The target was a SnoaL-like domain-containing protein from Herbaspirillum.

Target sequence: MSNLEQRVAALEAAEAIRQLKARYASLADQKYTTNYQRQPPLRMEKIALAQAACFTEDAIWEGGAEFGASLVGRDALAQWFMRSPWCYALHYYGSPEISVEGDVASARWRLWQIALREQTKKAVLLGALTYEEYARDQQGQWLCSRMRFEQTQMLPIDAGAFPLVTSFEQITDAAVRASSSTHL

Starting binder sequence: MRLIYETENELYKVEAYLDGRTLIAIVTDSQGVRTADRELDVDTTDQDELENIAKLEGFHLLFGQ

Predicted complex (target, then binder):
Amino acid sequence: MSNLEQRVAALEAAEAIRQLKARYASLADQKYTTNYQRQPPLRMEKIALAQAACFTEDAIWEGGAEFGASLVGRDALAQWFMRSPWCYALHYYGSPEISVEGDVASARWRLWQIALREQTKKAVLLGALTYEEYARDQQGQWLCSRMRFEQTQMLPIDAGAFPLVTSFEQITDAAVRASSSTHL
Amino acid sequence: MRLIYETENELYKVEAYLDGRTLIAIVTDSQGVRTADRELDVDTTDQDELENIAKLEGFHLLFGQ
């Protein structure tokens, strides 16, 4: 393989990995409707299976140093992804440092994420680094073989005396009702 | 009901209990409000495996994915 062909192959691998991560984040977000509700169970299952399909069959998922726990296998990941604690989430994976060496690769990502807790409707801002490993399969598809969270941060958001609203329609409706109320 | 795992900081507390074959994970905020919980059927009695499950569920309730 020529030097140019090797350079192109490495760039194509890096782009495939960026697309894989974008698909993973998009699937993670699709678990919630635009009205801040979880998808119905059958739809949730399809999305969770697709999310787990971003991983190799024997992939390792690790929840971070402070928890020191791991989950192994695509099937276990699918079940785990179905049990989301949110009623809304939006994931931003960015600024990757990707290294490709033949049929394997590694990356470090920066994550920040907005989420609403299902039970309380309270918003949180979450941050982390993710250290990830990837393998190219026999069909040439890149999949995540390991994902490890580090430096996880949580910033809860308090609304004080006014309920936190999560859409423009909710904010507009509340403001209209408050401004139109009679004397109390 | 038996305590399997507990961790706490200024922002949250995570507790996990075993009740028969059901693992119960609970997250409480700094004001004592239960913000998330989960019940999960488990098929192990090994303490190390139970703690791994508890930590994963605690992480998931706090940070999701």

All structures and outcomes reported here were predicted by computation, not measured in experiments.

## Variant 1: E57Q+F63M

In the starting binder, the initial reference, helix residue E57 formed a salt bridge with target R83, and F63 packed against target F67, L126 and T152. Predicted binding was weaker. Q57 only grazed target W80, while M63 traded target F67 for F149. Losing the charge pair, the aromatic contact or both probably contributed.

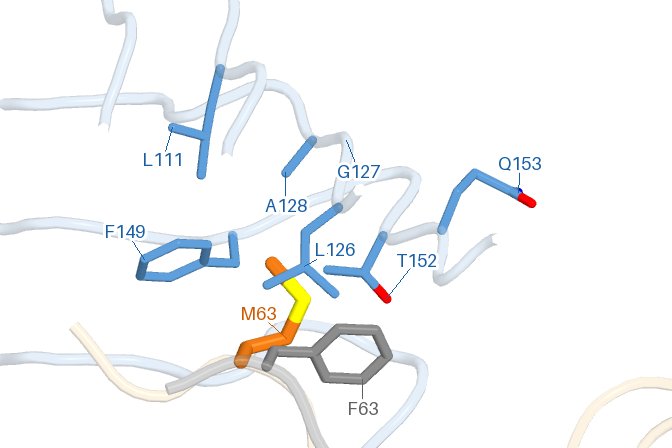
F63M is shown near target L126, F149 and T152, with the old side chain gray, the new one orange and target residues blue. Each close-up shows one of several predicted models, with close polar atoms joined by dashes; only those that persist from model to model count as bonds in the text.

## Variant 2: R34Q+L62F

Binder loop residue R34 lay at the edge of target Q119 and T120, and helix residue L62 rested on target F67. The calculation strongly disfavored the variant. It yielded no reliable binding arrangement, so new contacts could not be assigned. The larger ring at 62 may have fitted poorly.

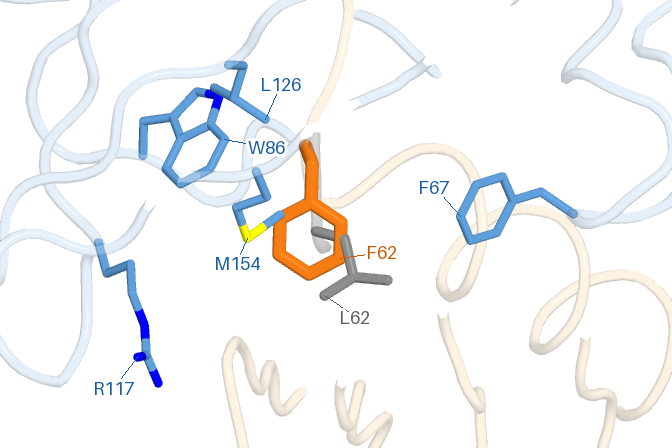
L62F is shown with target F67, W86, R117, L126 and M154.

## Variant 3: D29F+F63M

Binder D29, on the third strand, formed a salt bridge with target K122, and F63 contacted target F67, L126 and T152. The variant was predicted to bind much more weakly and could not be placed with confidence. F63M had fared less badly alongside E57Q, suggesting that replacing the charge at 29 with a greasy ring added a cost.

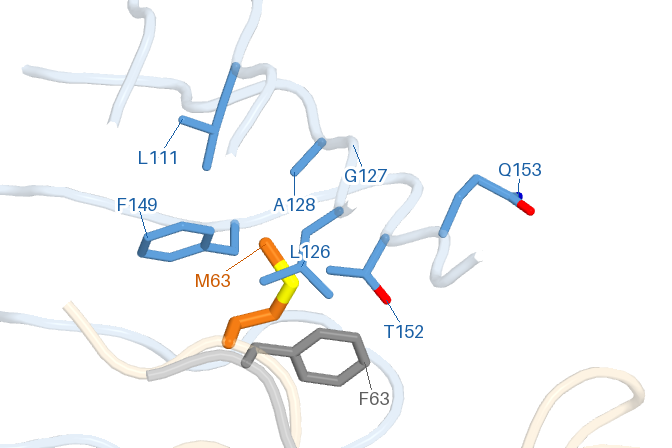
F63M is shown with target L111, L126, F149 and T152.

## Variant 4: R34Q+H60Q

Binder R34 skimmed target Q119 and T120, while helix residue H60 packed against target W80, R83 and P85. Predicted binding was stronger, and this variant became the reference. Q34 remained peripheral. Q60 kept the W80 and R83 packing and hydrogen-bonded to their backbone, and binder Y12 gained a hydrogen bond to target E66. A flexible, neutral amide may have suited the site beside target R83, although neither substitution was tested alone.

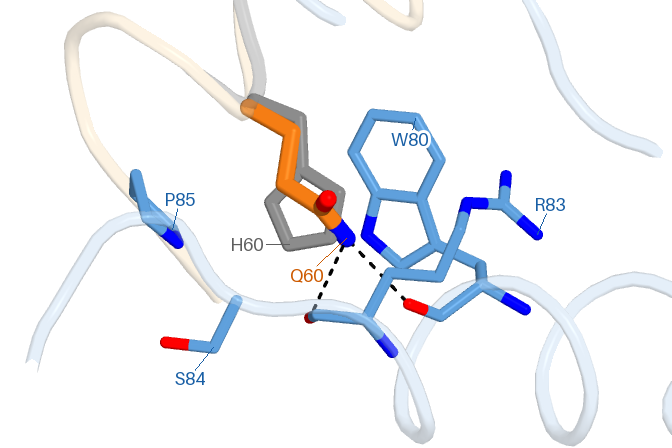
H60Q is shown with target W80, R83, S84 and P85.

## Variant 5: L40D+Q60I

Binder L40, on the fourth strand, made marginal contact with target R83, and Q60 packed and hydrogen-bonded at target W80 and R83. Predicted binding was far weaker. D40 gained a salt bridge to target R83, while I60 kept the packing without the hydrogen bonds. Aspartate is poorly suited to strands and isoleucine is less suited to helices than glutamine, so local strain may have outweighed the new charge pair.

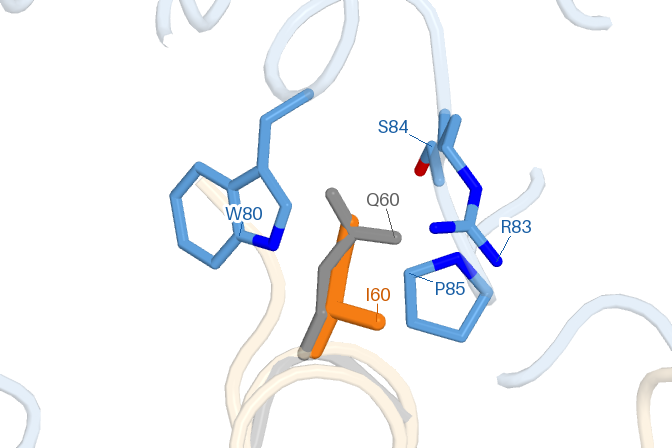
Q60I is shown with target W80, R83, S84 and P85.

## Variant 6: Q34Y+Q60Y

Binder Q34 brushed target Q119 and T120, and Q60 engaged target W80 and R83. This pair was disfavored by the calculation. Y34 stayed marginal, whereas Y60 hydrogen-bonded to the backbone of target W80 and F81 and extended its packing to S84 and P85. Binder F63 lost target F67, and binder T35 lost target T120, so the added bulk may have displaced neighboring contacts.

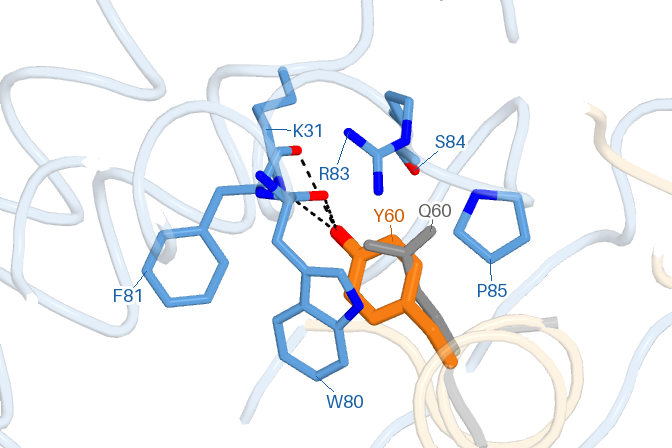
Q60Y is shown with target W80, F81, R83, S84 and P85.

## Variant 7: Y5L+Q34Y

Binder Y5, on the first strand, lightly touched target E66 and F67, as Q34 did target Q119 and T120. The variant was predicted to bind more weakly. L5 had no persistent target contact. Y34 hydrogen-bonded to target Q119 and packed on T120, but binder T35 again lost T120. The shorter side chain at 5 or the disturbance around 34 could have been responsible.

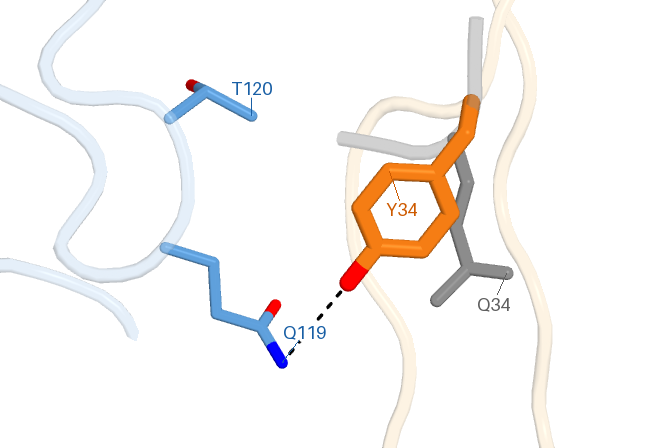
Q34Y is shown with target Q119 and T120.

## Variant 8: N52K+Q65I

Binder helix residue N52 packed on target A69 and hydrogen-bonded to the S70 backbone. The binder's C-terminal Q65 hydrogen-bonded to target H91, Y93 and Q113 and touched F149. Weaker binding was predicted. K52 kept only the A69 contact, and I65 packed against target L111 and F149. Both positions lost their hydrogen bonds, for which nonpolar packing apparently did not compensate.

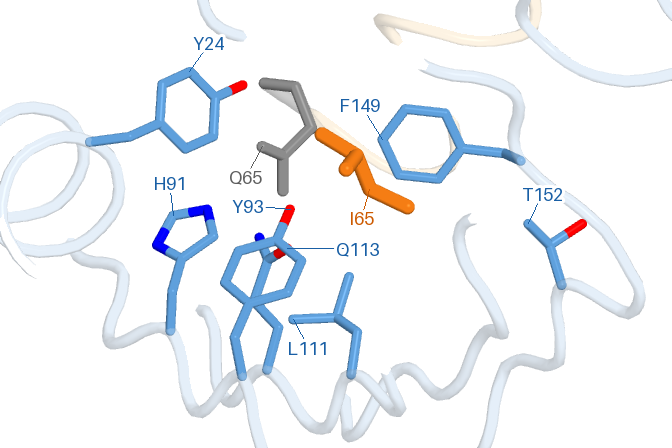
Q65I is shown with target H91, Y93, L111, Q113 and F149.

## Variant 9: F59W+L62F

Binder helix residue F59 sat among target W61, G63, F67, F149 and T152, with binder L62 also against F67. The calculation disfavored the variant by a wide margin. W59 gained target W80 but lost T152, and F62 added target M154, while binder F63 lost target F67. Enlarging both side chains probably crowded this aromatic patch.

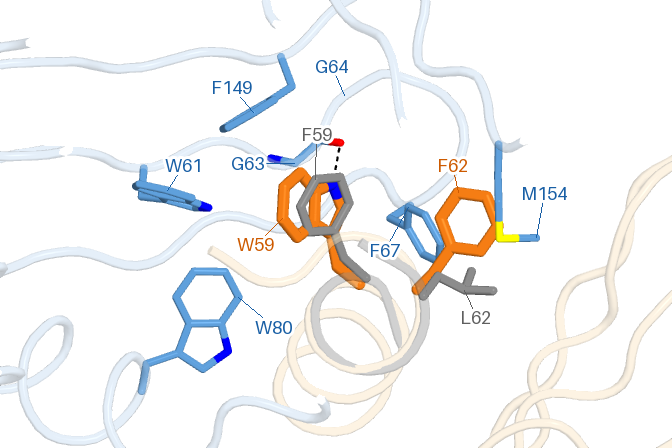
F59W+L62F is shown with target W61, F67, W80, F149 and M154.

## Variant 10: Q60R+Q65A

Binder Q60 hydrogen-bonded to the backbone of target W80 and R83, and Q65 to target H91, Y93 and Q113. Predicted binding was much weaker. R60 retained the hydrogen bonds but placed a positive charge beside target R83. A65 made only nonpolar contacts, with target W61 and F149. Charge repulsion and the missing terminal amide were both plausible causes.

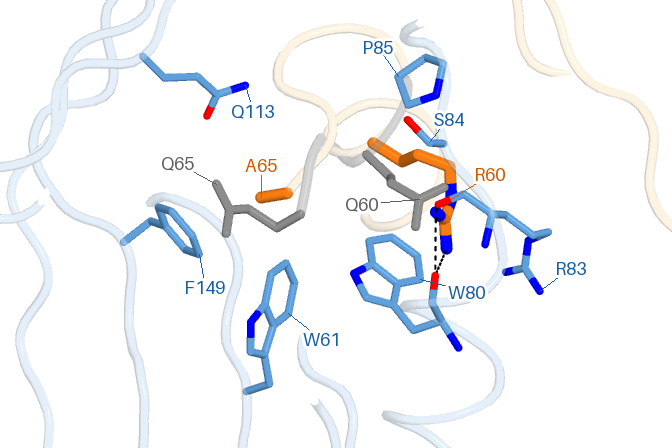
Q60R+Q65A is shown with target W61, W80, R83, Q113 and F149.

## Variant 11: A36V+F59H

Binder A36, on the fourth strand, just reached target Q119, while F59 occupied the patch around target W61, F67 and F149. The variant was predicted to bind more weakly. V36 packed on target Q119, but neighboring binder T35 lost target R117 and T120. H59 kept most of its predecessor's contacts, though not target T152. A smaller, more polar ring probably matched this hydrophobic site less well.

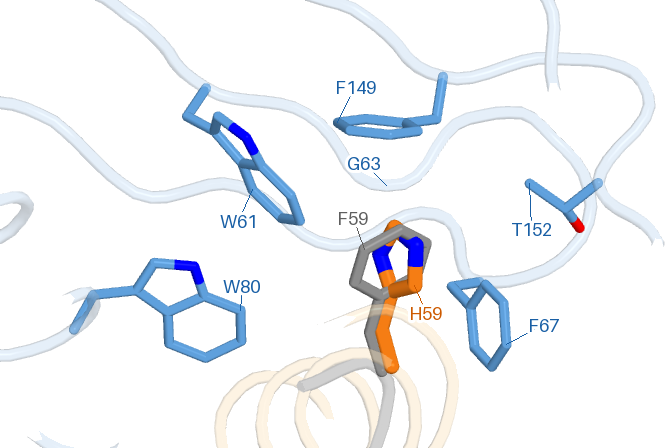
F59H is shown with target W61, F67, W80, F149 and T152.

## Variant 12: L61V+L62I

The backbone of binder helix residue L61 hydrogen-bonded to target R117, and L62 packed against target F67. Predicted binding was weaker. V61 preserved the hydrogen bond, but I62 only grazed F67 and nearby target residues, and binder F59 lost target T152. Adjacent side chains branching close to the backbone may have unsettled the end of the helix.

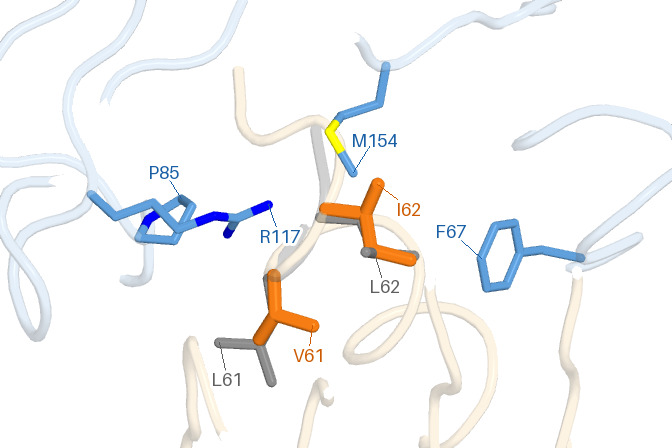
L61V+L62I is shown with target F67, P85, R117 and M154.

## Variant 13: L56F+L61D

Binder helix residue L56 nestled against target W61, A69, S70 and L71, and the L61 backbone bonded to target R117. The variant was strongly disfavored by the calculation, and no dependable complex emerged. Without contacts to inspect, a poorly fitting rigid ring at 56 and a helix-weakening aspartate at 61 remained only possibilities.

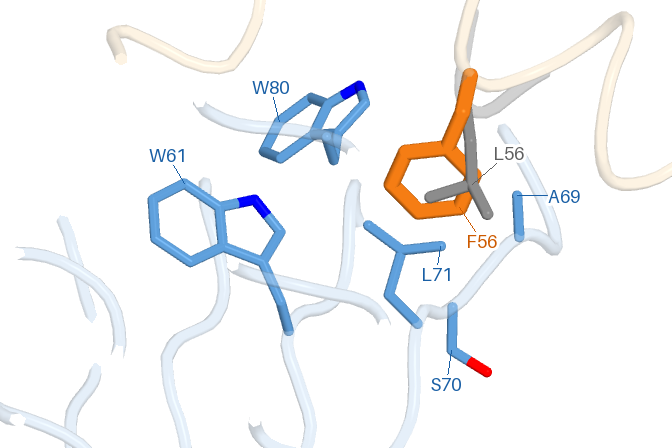
L56F is shown with target W61, A69, S70, L71 and W80.

## Variant 14: L56R+Q60L

Binder L56 contacted target W61, A69, S70 and L71, while Q60 hydrogen-bonded to the backbone of target W80 and R83. Predicted binding was essentially unchanged, and the reference was retained. R56 packed against target W61, L71 and W80 and hydrogen-bonded to the S70 backbone, its flexible stem perhaps standing in for leucine. L60 kept only the packing, suggesting that the hydrogen bonds at 60 were dispensable or offset elsewhere.

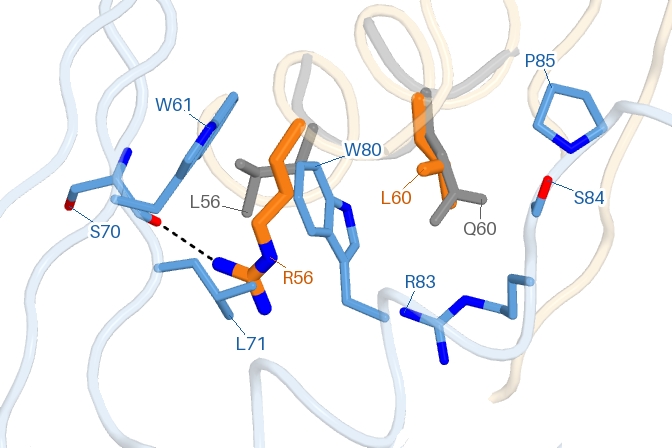
L56R+Q60L is shown with target W61, S70, L71, W80 and R83.

## Variant 15: Q60S+F63Y

Binder Q60 lay against target W80 and R83, and F63 against target F67, L126 and T152. The variant was predicted to bind about as tightly as the reference, which stayed in place. S60 touched only W80, whereas Y63 preserved the phenylalanine's contacts. Position 63 appeared to tolerate an added hydroxyl, and position 60 a small neutral residue.

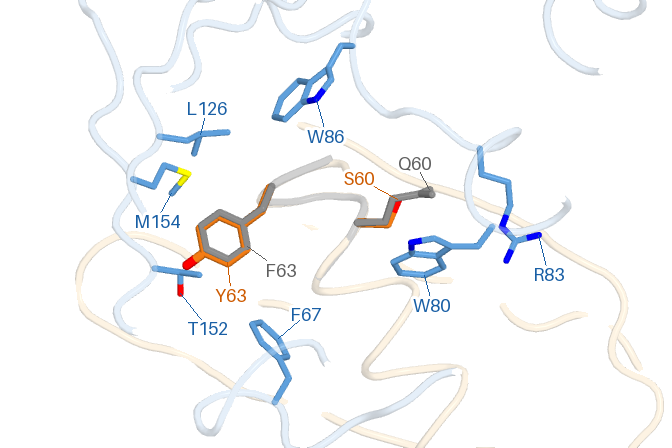
Q60S+F63Y is shown with target F67, W80, R83, L126 and T152.

## Variant 16: Y5W+V27A

Binder Y5 made glancing contact with target E66 and F67, and V27, on the third strand, had no lasting target contact. Predicted binding was much stronger, and this variant became the reference. W5 packed on target F67, while A27 stayed off the interface. Binder T7 gained target E66, and binder R38 hydrogen-bonded to the backbone of target R83 and S84. The larger indole probably covered F67 better, although an indirect contribution from V27A could not be excluded.

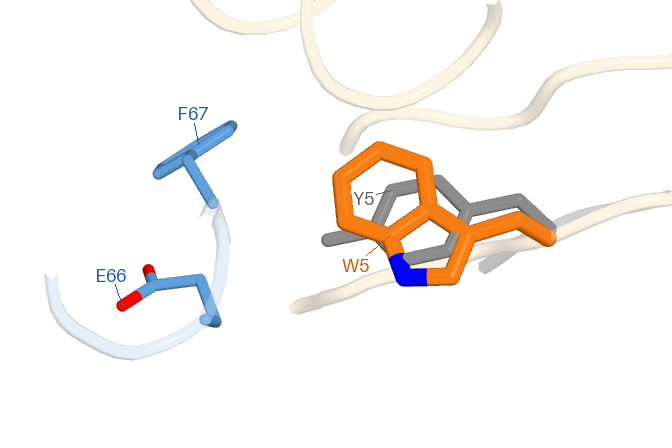
Y5W is shown with target E66 and F67.

## Variant 17: A36Q+R38E

Binder A36 lay at the fringe of target P85 and Q119. On the same strand, binder R38 packed on target R83 and hydrogen-bonded to the backbone of R83 and S84. The calculation strongly disfavored the variant. The Q36 backbone bonded to target Q119, but E38 made no stable contact, and binder T7 lost target E66 and F67. Although opposite in charge to target R83, glutamate cannot donate hydrogen bonds to backbone carbonyls as arginine can, which may explain part of the loss.

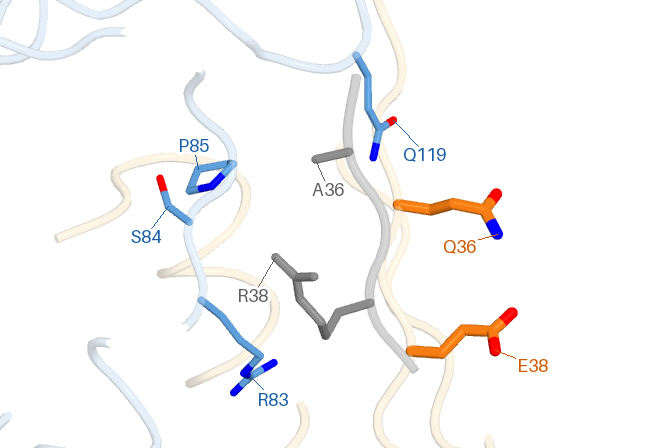
A36Q+R38E is shown with target R83, S84, P85 and Q119.

## Final design and target preferences

The best design was variant 16, carrying Y5W+V27A+R34Q+H60Q. It was predicted to bind much more tightly than the starting binder, with a confidently modelled interface.

Final binder sequence: MRLIWETENELYKVEAYLDGRTLIAIATDSQGVQTADRELDVDTTDQDELENIAKLEGFQLLFGQ

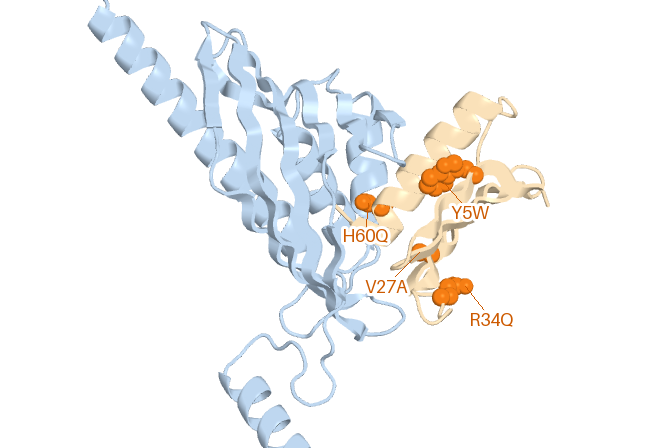
The final complex is shown with the target pale blue, the binder pale orange and side chains that differ from the start as orange spheres.

Because substitutions were made in pairs, preferences at single positions remained inferences. The predictions favored a hydrophobic helix face against target W61, F67, W80, L126, F149 and M154. On the binder, this meant phenylalanine at 59, leucine at 62, phenylalanine or tyrosine at 63, and leucine or flexible arginine at 56. Tryptophan at binder position 5, introduced with alanine at 27, added further cover over target F67.

Around target R83, the predictions favored binder E57 as a charge partner, R38 as a hydrogen-bond donor and a neutral residue at 60, where glutamine, leucine and serine were accommodated. They also favored keeping binder N52 beside target S70 and glutamine at 34 and 65, although the hydrogen-bond partners of Q65 varied between models.

Substitutions to avoid, judging from the disfavored variants, included rings at binder positions 29, 56 and 62, tryptophan or histidine at 59, and methionine at 63. The same applied to tyrosine at 34, isoleucine, tyrosine or arginine at 60, and branching near the backbone at 61 and 62. Acidic residues at binder positions 38, 40 and 61 each accompanied much weaker predicted binding, even when a new salt bridge formed.